# Substitutions in a minibinder against a Ferrimonas putative quinol monooxygenase

The binder covered a surface of β-sheet and neighbouring helix on its target, a putative quinol monooxygenase from Ferrimonas. It paired with the target backbone around Arg12 and from Ala44 to Asn48, laid a helix against Ala25 and Phe29, and crossed the sheet over Met45, Ile55 and Trp57.

Target sequence: MSRPISLTAVLRLKPGIDVQKGMTAIAAFCSDMRNEPGCCFAHAMQQNDDPYRFILWEQYHDSEAQQAHFLA

Starting binder, 89 residues: SSLAKRLAKEYIDDDNPIVVPSDASDEEIERAVKASLKAREERLRAAGKPVPESFSDKQTVEDFKLQKAAEGKSPAELKAKLPGFTPIN

Co-folded model of the target and the binder:
């Protein structure tokens, strides 16, 4: 059995971007990831005292699933 | 996914966000974060773009270490472990 592949990412919105639009875009990105057949989960967290900064963490069933996500 | 990549390009302040495998050791996280931040800083300077001061090596390393420690937890447990962050669902 192949081992699940977990990734953590730090993202920052461009200066001047409407924060609500940025949050919506990141949430949509996570929703798209969750709908991919190889995705175990995807979560996003927004920093409270810097609303432009986000931490994402994601898990895929194996390296083939993770690579398919990047190529899709 | 191509839609997600288009949205990321429009909104995210770095075409190459810092990504670290969750099973990386603390030393691997530190090296990967420092290398990624240095490379991004060089790209931003070459493009004539500002380098954000609120985005530091130490804070970024700590965020990855905390997220690694929280791996496998529910959104509610993640909020408890990372009280300075709020899940967006």
């Amino acid at each position: 059995m192949s081992r699940p592949i977990s990734l953590t990412a730090v993202l920052r919105l461009k200066p001047g971007i409407d924060v609500q639009k940025g949050m919506t875009a990141i949430a949509a990105f996570c929703s798209d990831m969750r709908n991919e057949p190889g995705c175990c989960f995807a979560h996003a967290m927004q920093q409270n005292d810097d609303p432009y900064r986000f931490i994402l963490w994601e898990q895929y069933h194996d390296s083939e699933a993770q690579q398919a996500h990047f190529l899709a | 996914s191509s839609l997600a990549k288009r949205l990321a390009k429009e909104y995210i302040d770095d075409d190459n966000p810092i990504v670290v495998p969750s099973d990386a050791s603390d030393e691997e996280i530190e090296r990967a974060v420092k290398a990624s931040l240095k490379a991004r800083e060089e790209r931003l300077r070459a493009a004539g773009k500002p380098v954000p001061e609120s985005f530091s090596d130490k804070q970024t390393v700590e965020d990855f270490k905390l997220q690694k420690a929280a791996e496998g937890k529910s959104p509610a447990e993640l909020k408890a472990k990372l009280p300075g962050f709020t899940p967006i669902n």

All structures and outcomes came from computation, not experiment. Each design was compared with the best so far, the parent sequence, and its substitutions were dropped unless stated otherwise.

## Proline 75 to serine, isoleucine 88 to tyrosine

Binder Pro75 rested on target His43, and Ile88 nestled among target Met23, Ile26, Ala44 and Phe54. Incorporating these substitutions was predicted to reduce affinity. The complex could not be modelled reliably, so crowding by the larger tyrosine was only a guess.

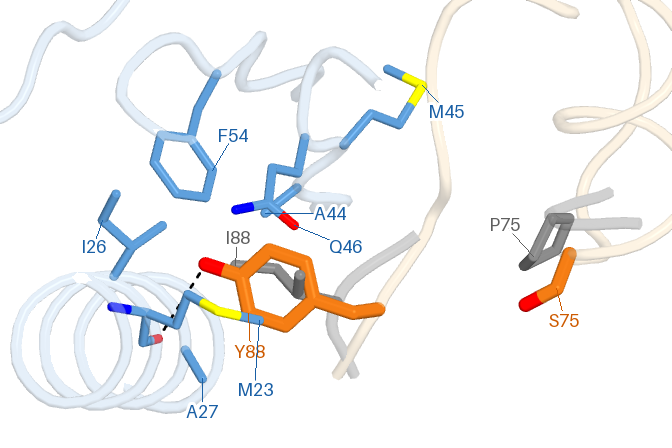
Isoleucine 88 to tyrosine and proline 75 to serine, with target residues including Met23, Ile26 and Phe54 (old side chains gray, new orange, target blue). In every panel, a dashed line is a polar contact in that particular model; the text counts only contacts that most of the models share.

## Leucine 7 to lysine, lysine 73 to methionine

Binder Leu7 lay against target Ala25, while Lys73 grazed target Trp57. In predicted binding, the variant was essentially unchanged. Lys7 only brushed target Ala25 and Met73 target His43, but new packing elsewhere, on target Phe41 and His43, may have compensated.

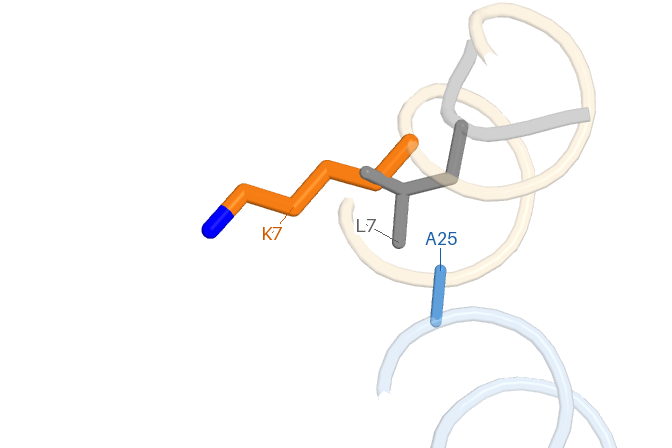
Leucine 7 to lysine, beside target Ala25.

## Glutamate 53 to proline, threonine 60 to isoleucine

Binder Glu53 had no stable partner, and Thr60 just reached target Val10. Modelled against the target, this design gained affinity and became the parent sequence. Ile60 packed on target Val10, a sensible hydrophobic match, and Pro53 skimmed target Arg12 and Arg53. New backbone hydrogen bonds to target Val10 and Arg12 probably outweighed a lost salt bridge to target Arg53, though neither substitution could be credited alone.

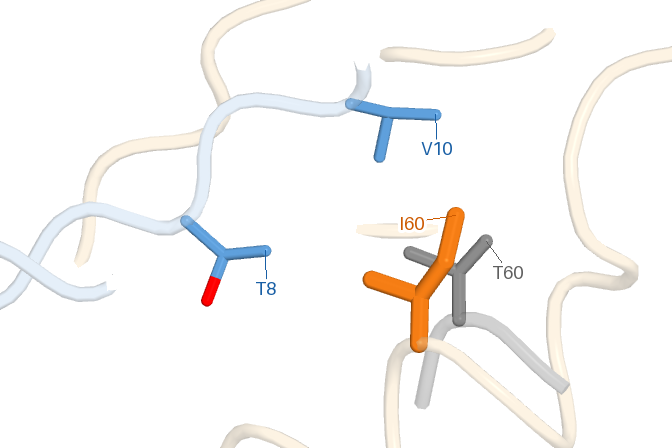
Threonine 60 to isoleucine near target Thr8 and Val10, with the old binder laid onto the new pose.

## Aspartate 15 to tyrosine, leucine 78 to isoleucine

Binder Asp15 touched target Leu11, and Leu78 target Trp57. The prediction placed this design level with the parent sequence. Tyr15 covered target Ala9 as well as Leu11, and Ile78 shifted to target His43 and Met45, but the added packing brought no evident benefit.

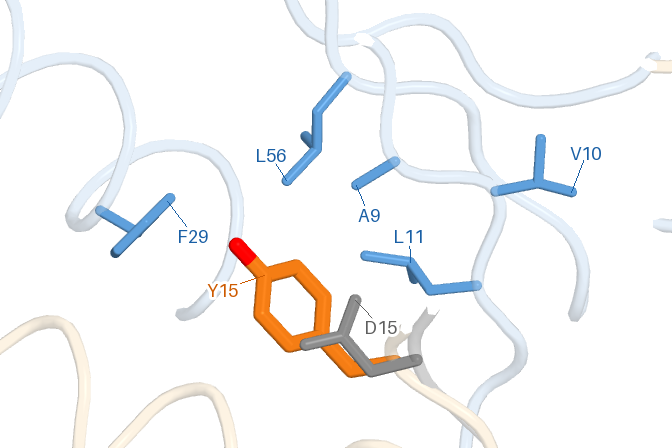
Aspartate 15 to tyrosine, with target Ala9, Val10 and Leu11.

## Glutamate 10 to aspartate, leucine 82 to phenylalanine

Binder Glu10 grazed target Lys14 and Ile17, while Leu82 bridged target Met45 and Trp57. With these substitutions, the binder was predicted to hold less firmly. Asp10 still grazed target Lys14, but Phe82 kept only target Met45, and hydrogen bonds to target Thr8, Val10 and Trp57 disappeared. The rigid ring may have fitted less well than leucine.

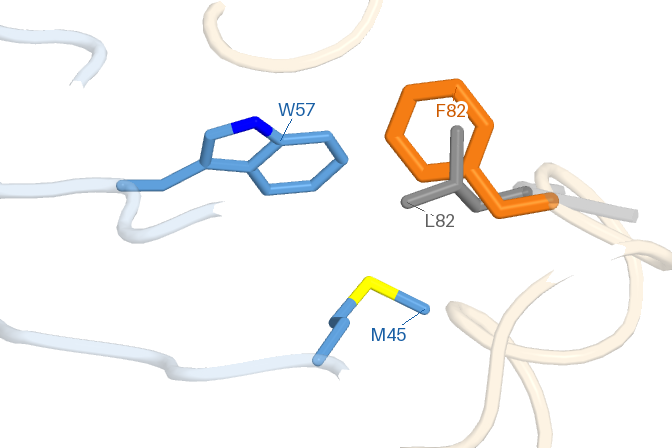
Leucine 82 to phenylalanine, with target Met45 and Trp57.

## Isoleucine 12 to leucine, aspartate 15 to tyrosine, isoleucine 29 to lysine, aspartate 63 to asparagine

Binder Ile12 and Asp15 both touched target Leu11, and Ile29 had no target partner. Asp63 lay on target Ile55 and hydrogen-bonded to target Thr8 and Trp57. Incorporating all four was predicted to boost affinity, and they were carried forward.

Leu12 additionally reached target Leu13, Tyr15 reached target Ala9, and Lys29 stayed free. Asn63 kept the target Ile55 contact and Trp57 bond. A neutral amide should cost less to bury than a carboxylate, although the gain belonged to the whole set.

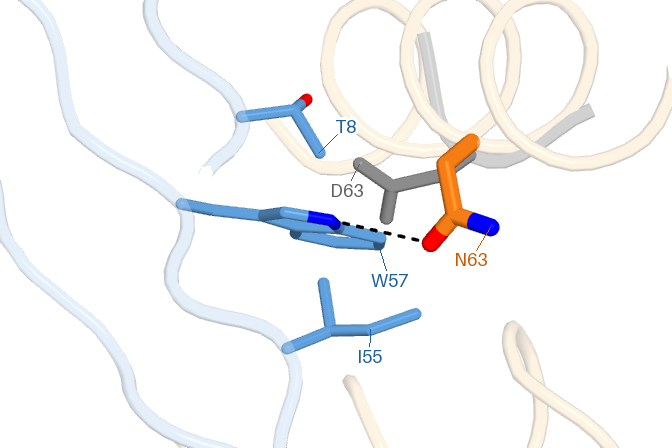
Aspartate 63 to asparagine, with target Thr8, Ile55 and Trp57.

## Aspartate 14 to glutamate, valine 20 to leucine, proline 21 to asparagine, asparagine 63 to isoleucine

Binder Asp14 and Val20 paired with the backbone of target Arg12 and Ser6. Pro21 touched target Arg3, and Asn63 bonded to target Trp57. Predicted binding was severely impaired. Both backbone pairings survived, but Asn21 lost contact and binder Ser22 released target Ser6. Ile63 packed on target Thr8 and Ile55 but could not hydrogen-bond to Trp57. These losses probably added up.

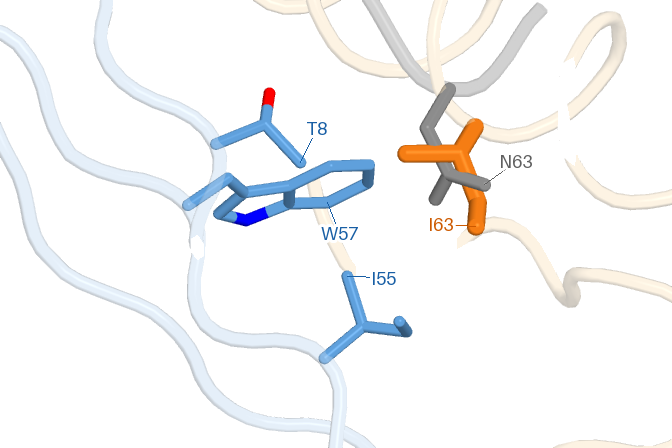
Asparagine 63 to isoleucine, with target Thr8, Ile55 and Trp57.

## Leucine 12 to valine, leucine 66 to lysine, glutamate 71 to alanine, lysine 73 to leucine

Binder Leu12 touched target Leu11 and Leu13, Leu66 lay on target Trp57, and Glu71 met target Phe41 and Gln59. Lys73 was free. The computed result was no real change in affinity. Val12 gave up target Leu13 and Ala71 the target Gln59 hydrogen bond, so neither seemed essential. Lys66 still packed on target Trp57, presumably through its aliphatic stem, and Leu73 brushed target His43.

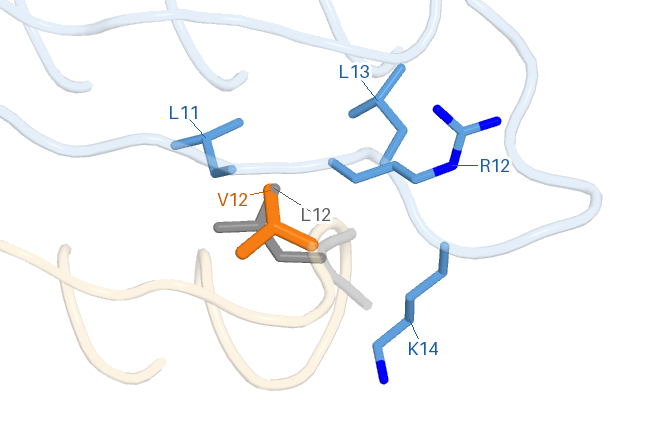
Leucine 12 to valine, with target Leu11 and Leu13.

## Leucine 7 to alanine, phenylalanine 64 to tyrosine

Binder Leu7 now touched target Ala25, Ile26 and Phe29, and Phe64 lay along target Ser6 to Thr8. The modelling put this design below the parent sequence. Neither new residue kept a stable contact. Alanine was probably too short to reach the target helix, and the tyrosine hydroxyl may have lacked room.

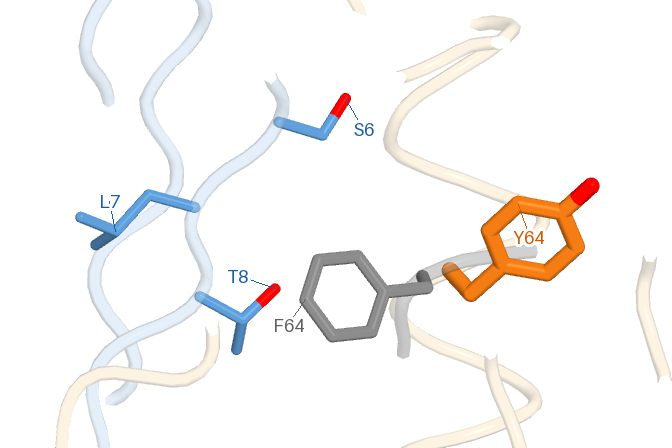
Phenylalanine 64 to tyrosine, with target Ser6, Leu7 and Thr8.

## Serine 1 to asparagine, glutamate 10 to aspartate, tyrosine 11 to phenylalanine, glutamate 28 to glutamine

Binder Ser1 met target His69 and Ala72, Glu10 grazed target Lys14, Tyr11 packed between target Ile17 and Ala25, and Glu28 formed a salt bridge with target Arg3. The variant was predicted to hold about as firmly. Asn1 loosened and Gln28 lost the bridge, while Phe11 kept most of its packing, suggesting that the hydroxyl was dispensable. Tolerance of Asp10 here pointed to Phe82 for the earlier loss.

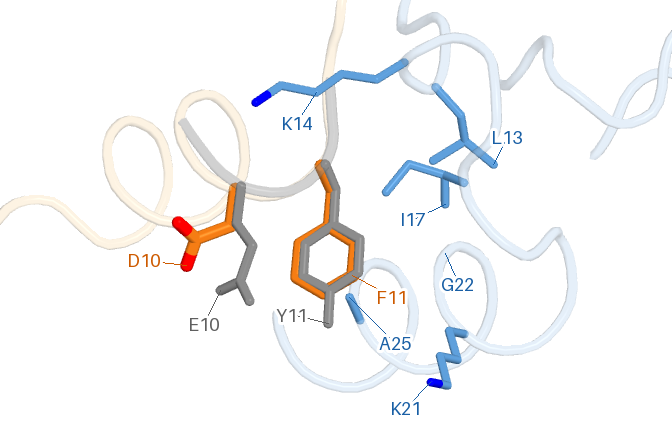
Tyrosine 11 to phenylalanine and glutamate 10 to aspartate, with target Lys14, Ile17 and Ala25.

## Valine 20 to leucine, phenylalanine 64 to tyrosine

Binder Val20 paired with the backbone of target Ser6, and Phe64 covered target Ser6 to Thr8. Incorporating these substitutions lowered predicted affinity. Leu20 kept its pairing, but Tyr64 again disengaged, and hydrogen bonds to target Trp57, Glu58 and Gln59 vanished. Tyrosine was the likelier cause, though it was never tried alone.

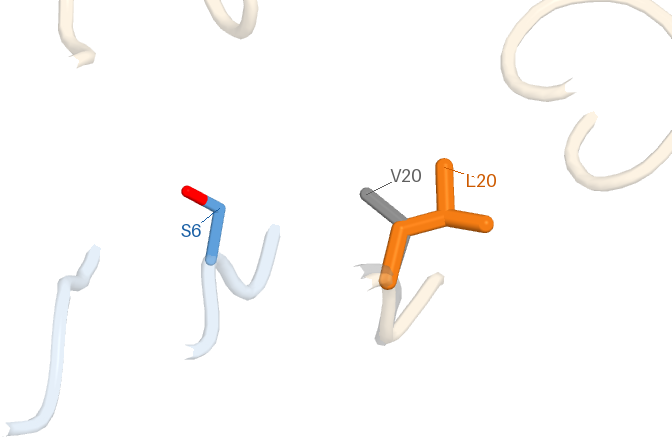
Valine 20 to leucine, beside target Ser6.

## Glutamine 67 to leucine, glycine 84 to glutamine

Binder Gln67 hydrogen-bonded to target Thr8 and Glu58 and touched target Phe41 and Trp57. Gly84 paired with target Asn48. Computed binding was about the same. Gln84 preserved the pairing, which needs only backbone atoms, while Leu67 merely packed on target Thr8. New packing on target Leu71 and Ala72 may have offset the lost bonds.

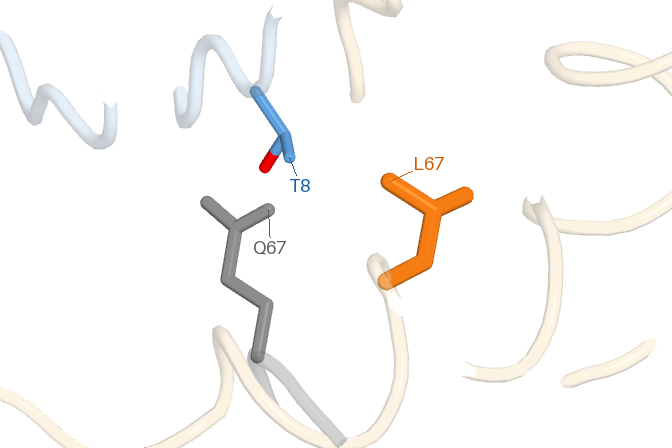
Glutamine 67 to leucine beside target Thr8, with the old binder laid onto the new pose.

## Tyrosine 15 to aspartate, proline 53 to glutamate, asparagine 63 to aspartate, glutamate 71 to alanine

Binder Tyr15 covered target Ala9 and Leu11, Pro53 was free, Asn63 met target Ile55 and Trp57, and Glu71 met target Phe41 and Gln59. The model showed a large loss in affinity. Asp15, Glu53 and Ala71 had no stable partners, and Asp63 turned to target Val10 and Arg53. Its new salt bridge apparently could not repay the lost packing and hydrogen bonds.

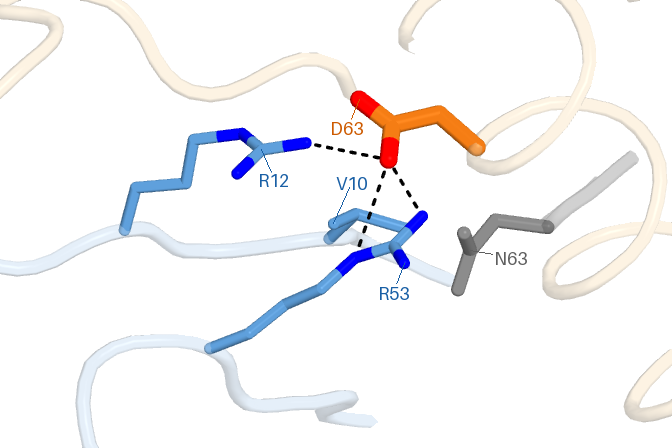
Asparagine 63 to aspartate near target Val10, Arg12 and Arg53, with the old binder laid onto the new pose.

## Tyrosine 15 to glutamate, phenylalanine 85 to threonine

Binder Tyr15 lay on target Ala9 and Leu11, and Phe85 spanned target Met45 to Gln47 and Ile55. This design was predicted to fall below the parent sequence. Glu15 only skimmed target Val10 and Leu11, and Thr85 no longer reached target Ile55. Both substitutions removed a ring from a hydrophobic patch, so either could have been responsible.

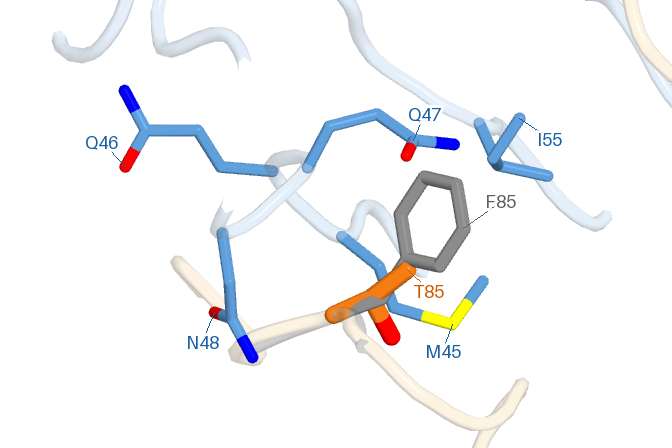
Phenylalanine 85 to threonine, with target Met45, Gln47 and Ile55.

## Aspartate 13 to glutamate, aspartate 14 to glutamate, valine 19 to proline, asparagine 63 to isoleucine

Binder Asp13 and Asp14 paired with target Arg12, Val19 touched target Ile5, Leu7 and Gln66, and Asn63 bonded to target Trp57. The variant was expected to hold far less firmly. Glu13 stayed paired, but Glu14 let go, Pro19 lost target Ile5, and Ile63 lost the Trp57 bond. Backbone pairing with target Val10 also broke, perhaps because proline distorted the binder strand.

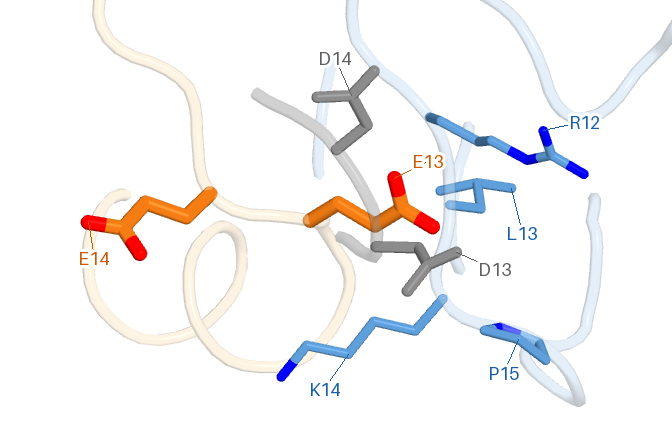
Aspartates 13 and 14 to glutamate, with target Arg12, Lys14 and Pro15.

## Isoleucine 18 to tyrosine, glutamate 28 to tryptophan

Binder Ile18 paired with the backbone of target Thr8, and Glu28 formed its salt bridge with target Arg3. Incorporating both aromatics was predicted to reduce affinity sharply. Tyr18 stayed paired and added packing on target Thr8, while Trp28 had no stable contact. Since glutamine had lost the same bridge harmlessly, bulk seemed the likelier problem, and contacts with target Ser6 did slip.

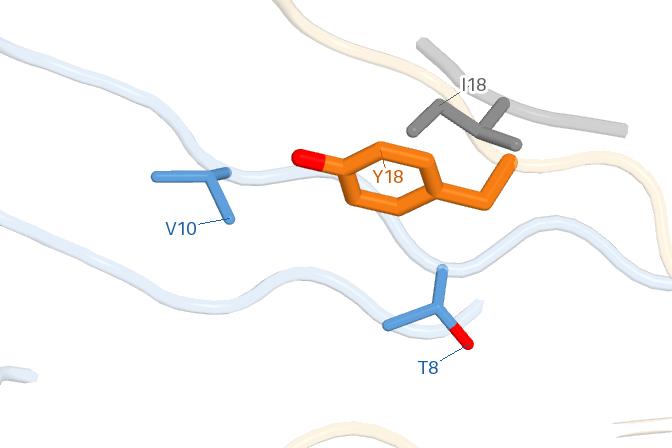
Isoleucine 18 to tyrosine, with target Thr8 and Val10.

## Leucine 12 to alanine, lysine 49 to leucine, asparagine 63 to aspartate, leucine 66 to alanine

Binder Leu12 touched target Leu11 and Leu13, Lys49 was free, and Asn63 and Leu66 both met target Trp57. Modelled binding was impaired. Ala12 lost target Leu13, Leu49 stayed free, and Ala66 kept contact, but Asp63 no longer bonded to target Trp57. Since Val12 had lost Leu13 without penalty, the returning charge was a plausible contributor.

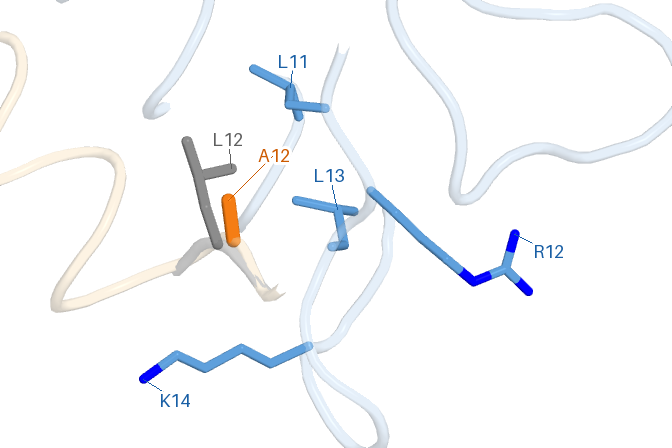
Leucine 12 to alanine, with target Leu11 and Leu13.

## Glutamate 71 to proline, leucine 78 to isoleucine

Binder Glu71 touched target Phe41 and bonded to target Gln59, while Leu78 now rested on target His43. The prediction was a gain in affinity, and both substitutions were kept. Pro71 retained only target Phe41, and Ile78 spanned target His43, Met45 and Trp57. Ile78 had brought no gain in an earlier pairing, so it may have needed the newer background or a loop stiffened by proline.

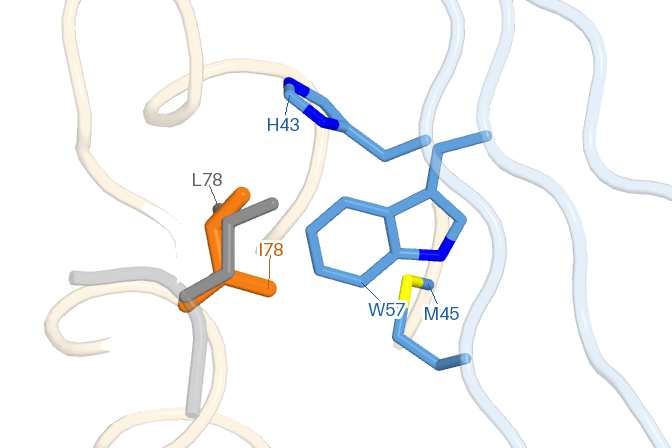
Leucine 78 to isoleucine, with target His43, Met45 and Trp57.

## The resulting binder

That design was the best overall, with a confidently modelled interface and far better predicted binding than the start. It carried Leu12, Tyr15, Lys29, Pro53, Ile60, Asn63, Pro71 and Ile78.

Final sequence: SSLAKRLAKEYLDDYNPIVVPSDASDEEKERAVKASLKAREERLRAAGKPVPPSFSDKQIVENFKLQKAAPGKSPAEIKAKLPGFTPIN

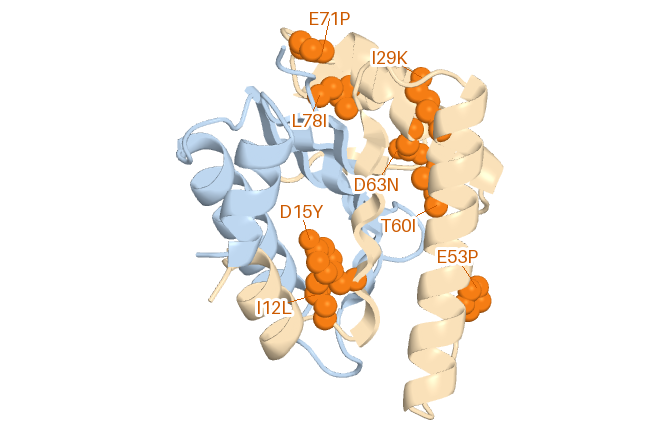
The final complex, target pale blue and binder pale orange, with side chains that differ from the start as orange spheres.

## What this target wants from a binder

The predictions favored a binder strand paired with target Ser6 to Arg12, and further backbone pairing from target Ala44 to Asn48. They favored aliphatic binder residues at 7 against the target helix, 60 on target Val10, 78 and 82 around target Met45, and 88 beside target Met23 and Phe54. Rings suited binder positions 11, 15, 64 and 85, with phenylalanine preferred at 64. Binder position 63 did best with a neutral amide bonded to target Trp57, and proline suited 53 and 71.

Because substitutions always came in groups, the cautions were inferences. The predictions disfavored acids at binder position 15, aspartate or isoleucine at 63, proline at 19, trimming 7 or 85, and adding aromatic bulk at 18, 28, 82 or 88. Hydrophobic packing and intact strand pairing appeared to matter more than salt bridges.